The target was the protein component of bacterial ribonuclease P.

Target sequence: MPGVERLKRRGEFLEVAGQGRKWAMPGLVLQALHRPDDGRAPRYGLTASRKVGGAVARNRARRRLRALAERWLPEAGQSGTDYVLIARAGTVTRPFDALEQDLRTALERVVAGRPARPSADRPRGGRREARS

Starting binder sequence: QPSLISEKLFEEFLNIARIMIAQSPEGVREFRAFLRVFLGKMGKSPSEIDEVALDVVDAVIEEEANQ

Here is the predicted structure of the unmutated complex.
């Protein structure tokens, strides 16, 4: 079965970071941005900064968050919404059940929270480039 | 794995991003635009610039979560 669709470009991650809302949990930060007039199933991205640890730790954090996103976004993610799951140091070592509850709680708070604030002045897609 | 920019430059960008993100709801977009000018002049591609931008912005967000 194909998984939940992933964000494809770094510009999409930056758009979520700049325009979306954030919920900090002990094991991750969840960001959410409602996509204008999309109607598509939820999508997600995963990030793990150098603050998580070395490459092995970051890969473990991503694998743990990926497993949870694939399991829970189909039933608890909102249509038209882009999610980013940001690993924290605790993502690597936190018991998996606790990490799962963190994601579930954050997803519930997305539903209960205030509507996302659209920004009308930013280019969409995030492509292209700078001229030198 | 290898960094596109030096550790010193990363720390400078982190300081700038903290300020821009704190001052404006458009702070991430403004920071990305700043990097496009700055790193574009150094010959970085749009993809490389966005990689730096995301790495710095993630670090700011993680710092906020640790507060």

None of these binders was made or assayed; all structures and binding effects were computed.

For binder substitution Arg29→Glu, the predicted binding verdict was strongly unfavorable relative to the starting design. Arg29, in helix 2, had only grazed target Gln19, yet the mutant could not be placed reliably on the target. So light a contact did not explain the loss, although the charge reversal may have contributed.

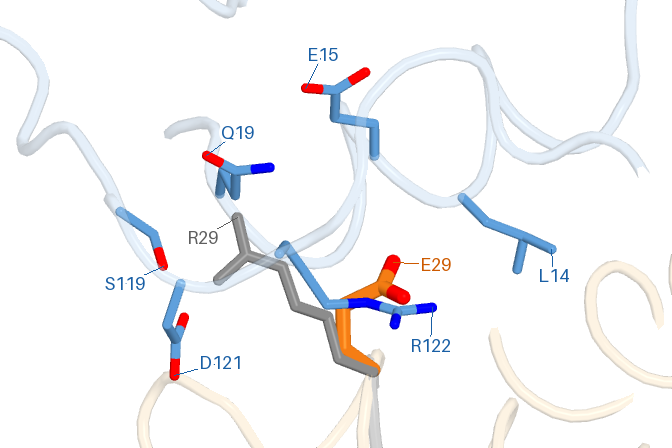
Arg29→Glu overlaid on the earlier pose near target Leu14, Glu15 and Gln19, with the old side chain gray, the new one orange and target residues blue. Only one of the repeated predictions is pictured each time, with dashes for its possible hydrogen bonds; some don't hold up in repeat predictions, and the text doesn't count them.

Against the running best, still the starting design, the Asp50→Glu mutant lost heavily on predicted affinity. Asp50, in helix 3, had rested against target Arg10 and Leu14, whereas the mutant gave no dependable binding geometry. Because the charge was conserved, the extra methylene group probably fitted poorly.

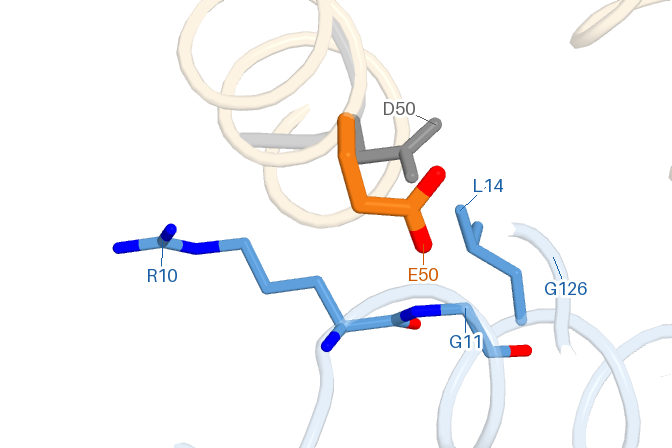
Asp50→Glu overlaid on the earlier pose near target Arg10, Gly11 and Leu14.

Glu63→Tyr, compared with the running best, was computed to bind far more weakly. Glu63, late in helix 3, had formed a salt bridge with target Lys51. A neutral aromatic ring cannot replace that ion pair, which may be why no reliable complex emerged.

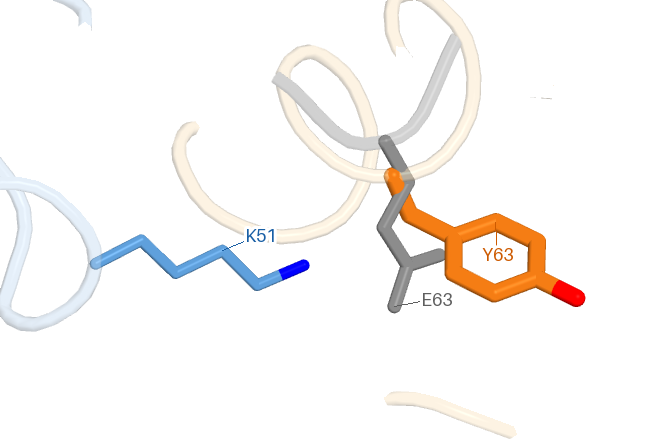
Glu63→Tyr overlaid on the earlier pose near target Lys51.

Carrying Ser47→Asp, the binder was predicted to attach much more firmly. Ser47, early in helix 3, had hydrogen-bonded to target Arg10, which the aspartate only brushed. Elsewhere, binder Pro25 gained a backbone hydrogen bond to target Gln19, and binder Arg29 a salt bridge with target Glu15. The local contact did not account for the gain, but a carboxylate may have attracted Arg10 without pairing closely. This mutant became the running best.

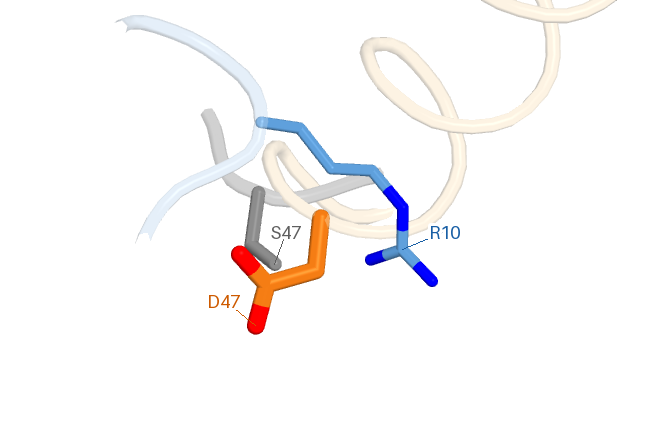
Ser47→Asp beside target Arg10.

The modelled effect of Ala65→Met on binding was strongly negative. Ala65, near the end of helix 3, had lightly touched target Ala24, Val29 and Arg88. With methionine the binder's placement became uncertain, suggesting too little room for a long side chain.

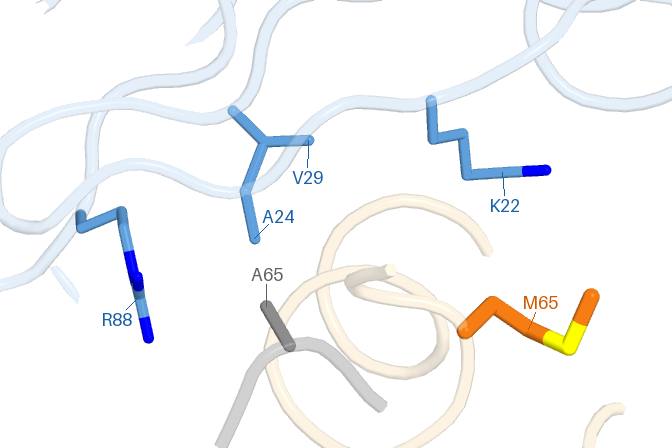
Ala65→Met overlaid on the earlier pose near target Ala24, Val29 and Arg88.

With Asn66→Tyr in place, the binder was predicted to underperform the running best. Asn66, at the end of helix 3, had hydrogen-bonded to target Arg88, whereas tyrosine merely lay against it. Aromatic rings often associate well with arginine, but here the small amide's hydrogen bond was apparently worth more.

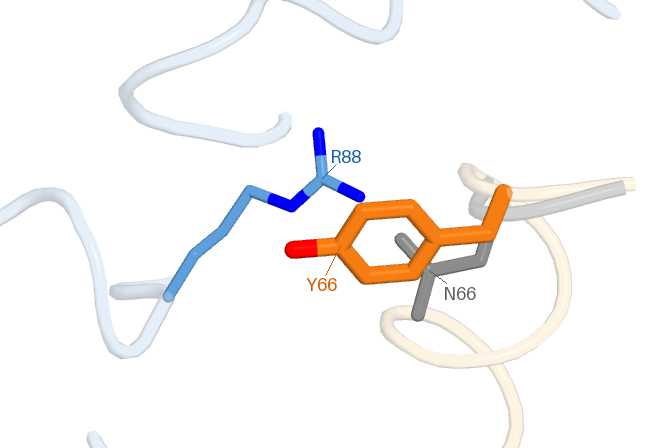
Asn66→Tyr beside target Arg88.

For Val52→Ile, the computed binding verdict was about neutral. Neither side chain made a persistent target contact from this helix 3 position, so the added methyl group presumably had little bearing on the interface. Valine was retained.

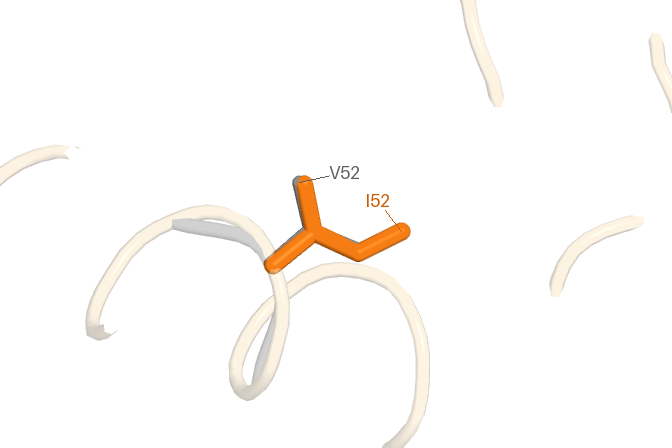
Val52→Ile, with the earlier binder overlaid on the new pose and no target residue near enough to draw.

Against the running best, the Val57→Leu mutant lost by a wide margin on predicted affinity. Val57, midway along helix 3, had packed against target Leu14, which the new leucine scarcely met. Binder Val28 also lost contact with Leu14, and binder Pro25 and Arg29 lost their bonds to target Gln19 and Glu15. Leucine is longer than valine and branches farther from the backbone, so it may have unsettled the fit despite remaining hydrophobic.

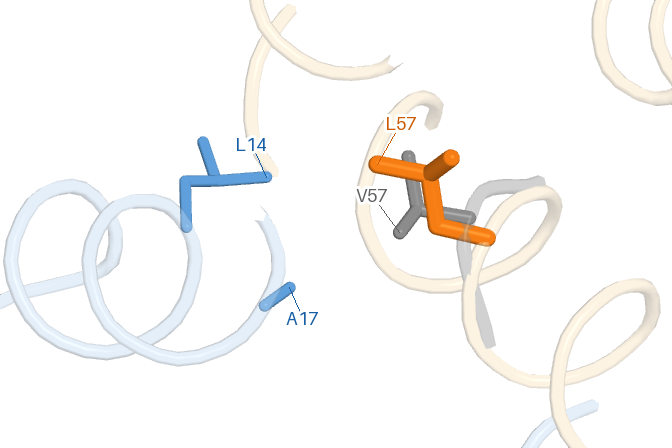
Val57→Leu beside target Leu14 and Ala17.

Ala59→Trp, compared with the running best, was modelled as a far weaker binder. Ala59, in helix 3, had lain against target Lys51; tryptophan instead met target Arg10 and Phe13 in a shifted pose. Binder Pro25, Val28 and Arg29 lost their respective interactions with target Gln19, Leu14 and Glu15. The bulky indole seemed incompatible with the original arrangement.

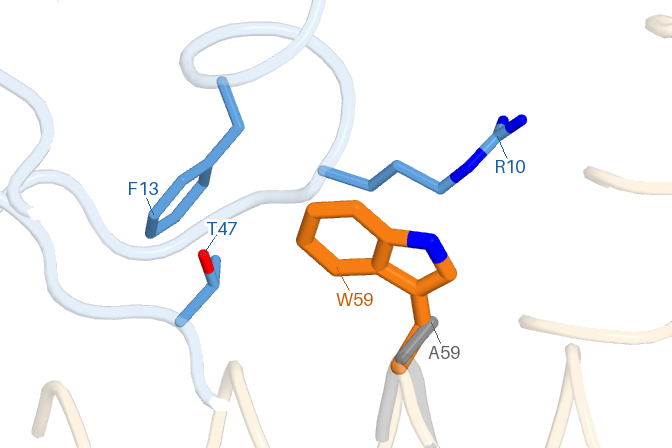
Ala59→Trp near target Arg10, Phe13 and Thr47, with the earlier binder overlaid on the new pose.

Carrying Asp47→Tyr, the binder was expected to attach less firmly. Both side chains made only glancing contact with target Arg10, so direct contacts did not distinguish them. Removal of a negative charge near that arginine was a plausible cause, and aspartate was kept.

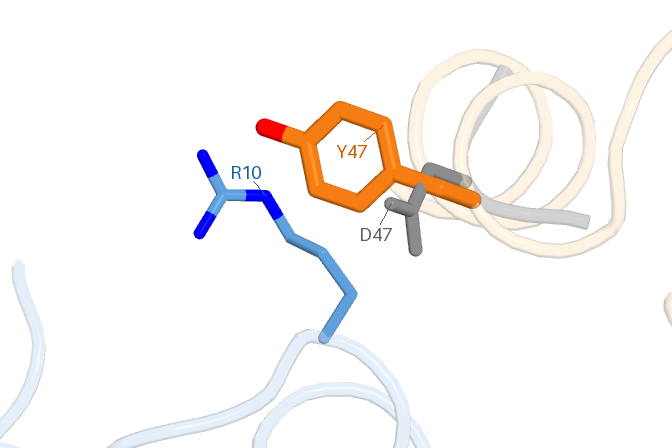
Asp47→Tyr beside target Arg10.

The predicted effect of Ser3→Tyr on binding was negative. Ser3, in the N-terminal loop, had hardly reached target Arg50. Tyrosine packed against target Arg50 and Arg58 and hydrogen-bonded to the latter, while binder Glu11 gained a salt bridge with target Lys51. However, binder Pro25 lost its bond to target Gln19, and binder Arg29 disengaged from target Glu15 and Gln19. These losses apparently outweighed the new contacts.

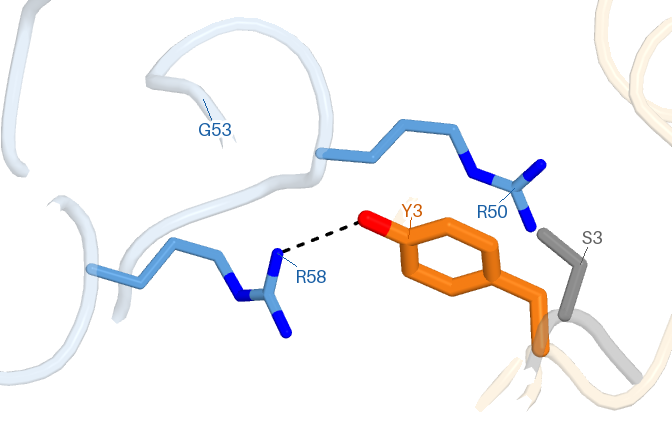
Ser3→Tyr beside target Arg50, Gly53 and Arg58.

With Asp50→Asn in place, the binder fell far short of the running best in predicted binding. Aspartate had contacted target Arg10 and Leu14, but its similarly sized neutral amide yielded no trustworthy pose. Together with the glutamate result, this suggested that the position needed both a negative charge and a short side chain.

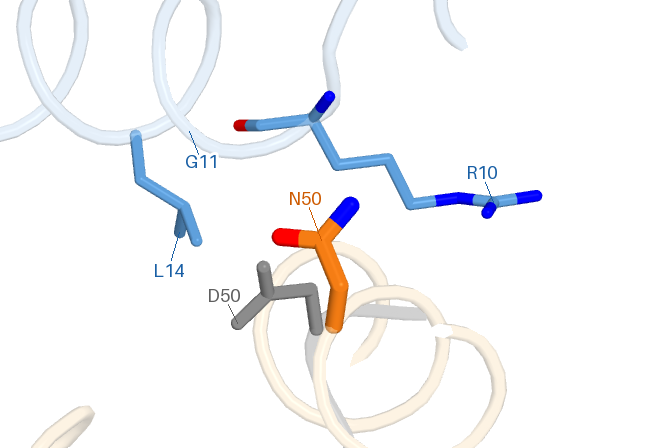
Asp50→Asn overlaid on the earlier pose near target Arg10, Gly11 and Leu14.

For Asp58→Thr, the predicted binding verdict was favorable. Asp58, in helix 3, had hydrogen-bonded to target Thr47 and leaned on target Ile86, both strand residues. Threonine kept the hydrogen bond and packed against target Thr47 and Ser49. Binder Glu11 also gained a salt bridge with target Lys51, and binder Leu54 reached target Arg10. A hydroxyl paired with a methyl group may have suited this uncharged patch better than a carboxylate, which is costly to strip of water. The substitution joined Asp47 in the running best.

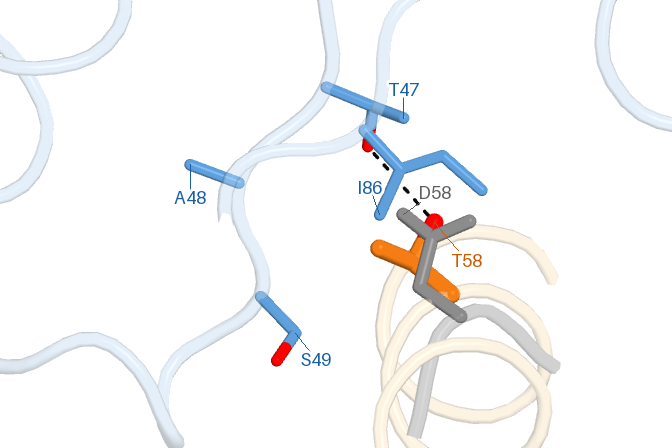
Asp58→Thr beside target Thr47, Ser49 and Ile86.

Against the new running best, the Val57→Tyr mutant lost on computed affinity. Valine's contact with target Leu14 gave way to packing against target Ala17 and Gln31, with a hydrogen bond to Gln31. Binder Val28 moved from Leu14 to Ala17, and binder Ala59 and Ile61 gained contacts with target Lys51 and Val29, but binder Glu11 and Pro25 lost their bonds to target Lys51 and Gln19. As with leucine, a larger residue seemed to disturb the packing around Leu14.

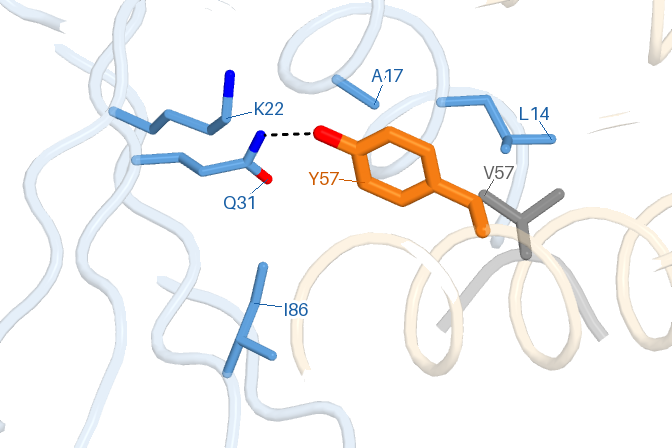
Val57→Tyr beside target Leu14, Ala17 and Gln31.

Arg32→Phe, compared with the running best, was predicted to bind much more weakly. Both side chains contacted target Leu14 from helix 2. Binder Val28 gained contact with target Ala17, but binder Leu54 came away from Leu14, and binder Pro25 and Arg29 lost their interactions with target Gln19. The rigid ring may have accommodated its neighbors less well than the flexible arginine chain.

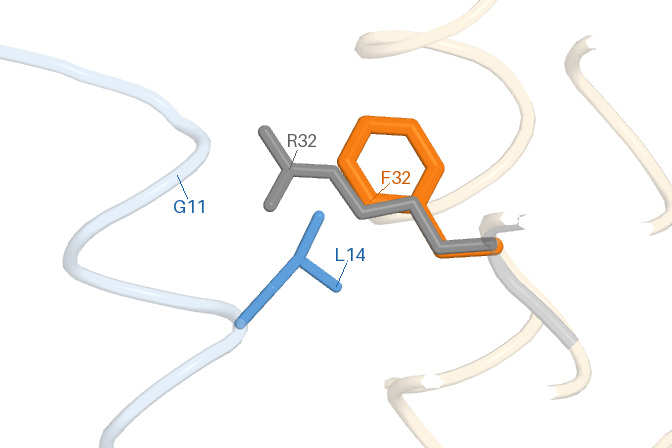
Arg32→Phe beside target Gly11 and Leu14.

Carrying Val28→Arg, the binder was modelled as attaching far less firmly. Val28, in helix 2, had sat against target Leu14 and Gly18. Arginine kept the Gly18 contact but left Leu14 for target Ala17, hydrogen-bonding to its backbone. Binder Glu62 and Glu64 gained bonds to the target Ala89 backbone and Lys22, respectively, whereas binder Pro25 parted from target Gln19, and binder Arg29 from target Glu15 and Gln19. This nonpolar surface seemed to prefer a compact hydrophobic residue.

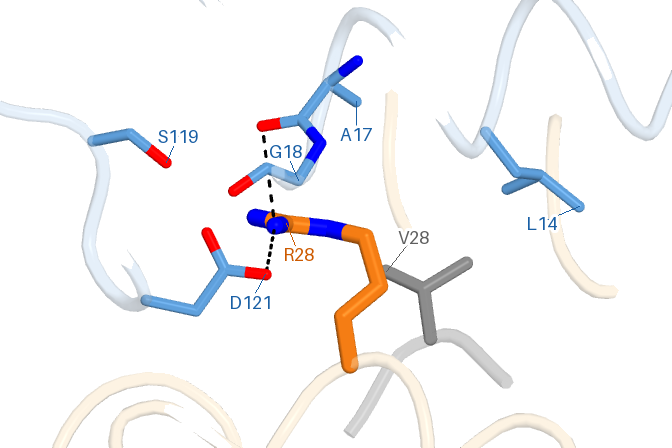
Val28→Arg beside target Leu14, Ala17 and Gly18.

The computed effect of Ala65→Leu on binding was strongly negative. Alanine had just skimmed target Ala24, Val29 and Arg88, and leucine, like methionine, left the complex without a well-defined pose. The agreement between two larger hydrophobic residues supported a size limit here.

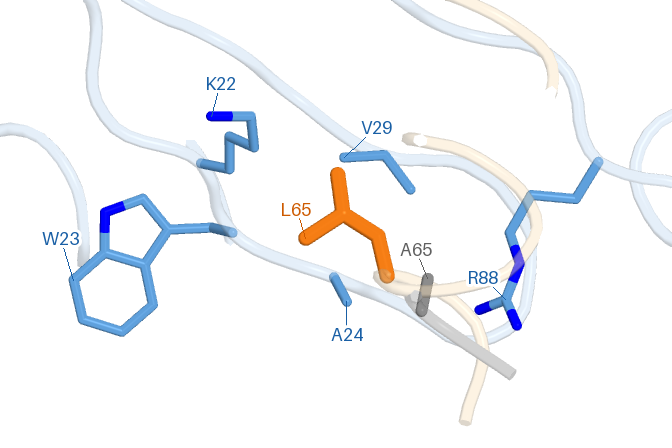
Ala65→Leu overlaid on the earlier pose near target Ala24, Val29 and Arg88.

With Asp47→Tyr in place, this time alongside Thr58, the binder was predicted to underperform the running best severely. Aspartate had grazed target Arg10, whereas tyrosine held no lasting target contact and the binder changed position. The penalty was larger than before and again consistent with a role for negative charge.

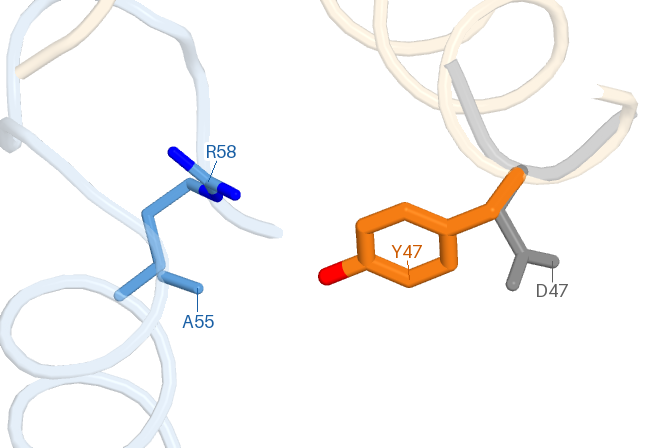
Asp47→Tyr with target Ala55 and Arg58, the earlier binder overlaid on the new pose.

The best design overall was Ser47→Asp/Asp58→Thr, which had a confidently modelled interface and was predicted to bind far better than the starting design.

Final binder sequence: QPSLISEKLFEEFLNIARIMIAQSPEGVREFRAFLRVFLGKMGKSPDEIDEVALDVVTAVIEEEANQ

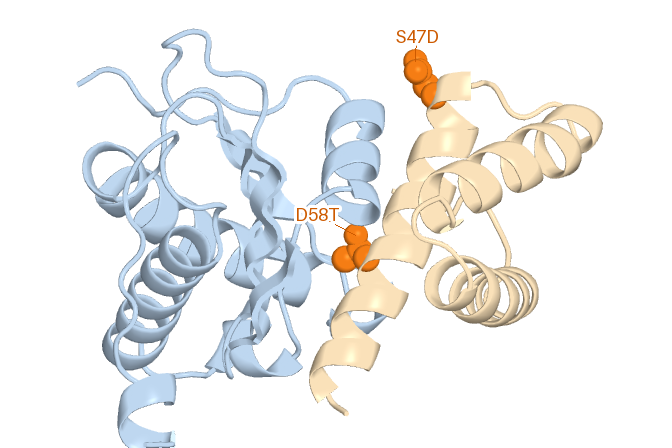
The whole final complex, with the target pale blue, the binder pale orange and binder Asp47 and Thr58 side chains as orange spheres.

For this target, the predictions favored a closely fitted hydrophobic center flanked by complementary charges. Binder Val28, Arg32, Ala53, Leu54 and Val57 surrounded target Leu14, with compact valines preferred at 28 and 57, while binder Ile61 covered target Ala17, Lys22 and Ile86. Acidic binder residues faced basic target residues: Asp47, Asp50 and Glu51 near Arg10, Glu7 and Asp55 at Arg50, and Glu11 at Lys51. The models also favored binder Arg29 opposite target Glu15, the binder Pro25 backbone bond to target Gln19, and small hydrogen-bonding residues, Thr58 and Asn66, opposite target Thr47 and Arg88. In the binder, they disfavored enlarging positions 28, 57, 59 or 65, lengthening or neutralizing Asp50, reversing the charge at 29, and placing the aromatic residues tried at 3, 32, 47, 63 or 66. New contacts did not improve predicted binding when they came at the expense of those with target Leu14, Glu15 and Gln19.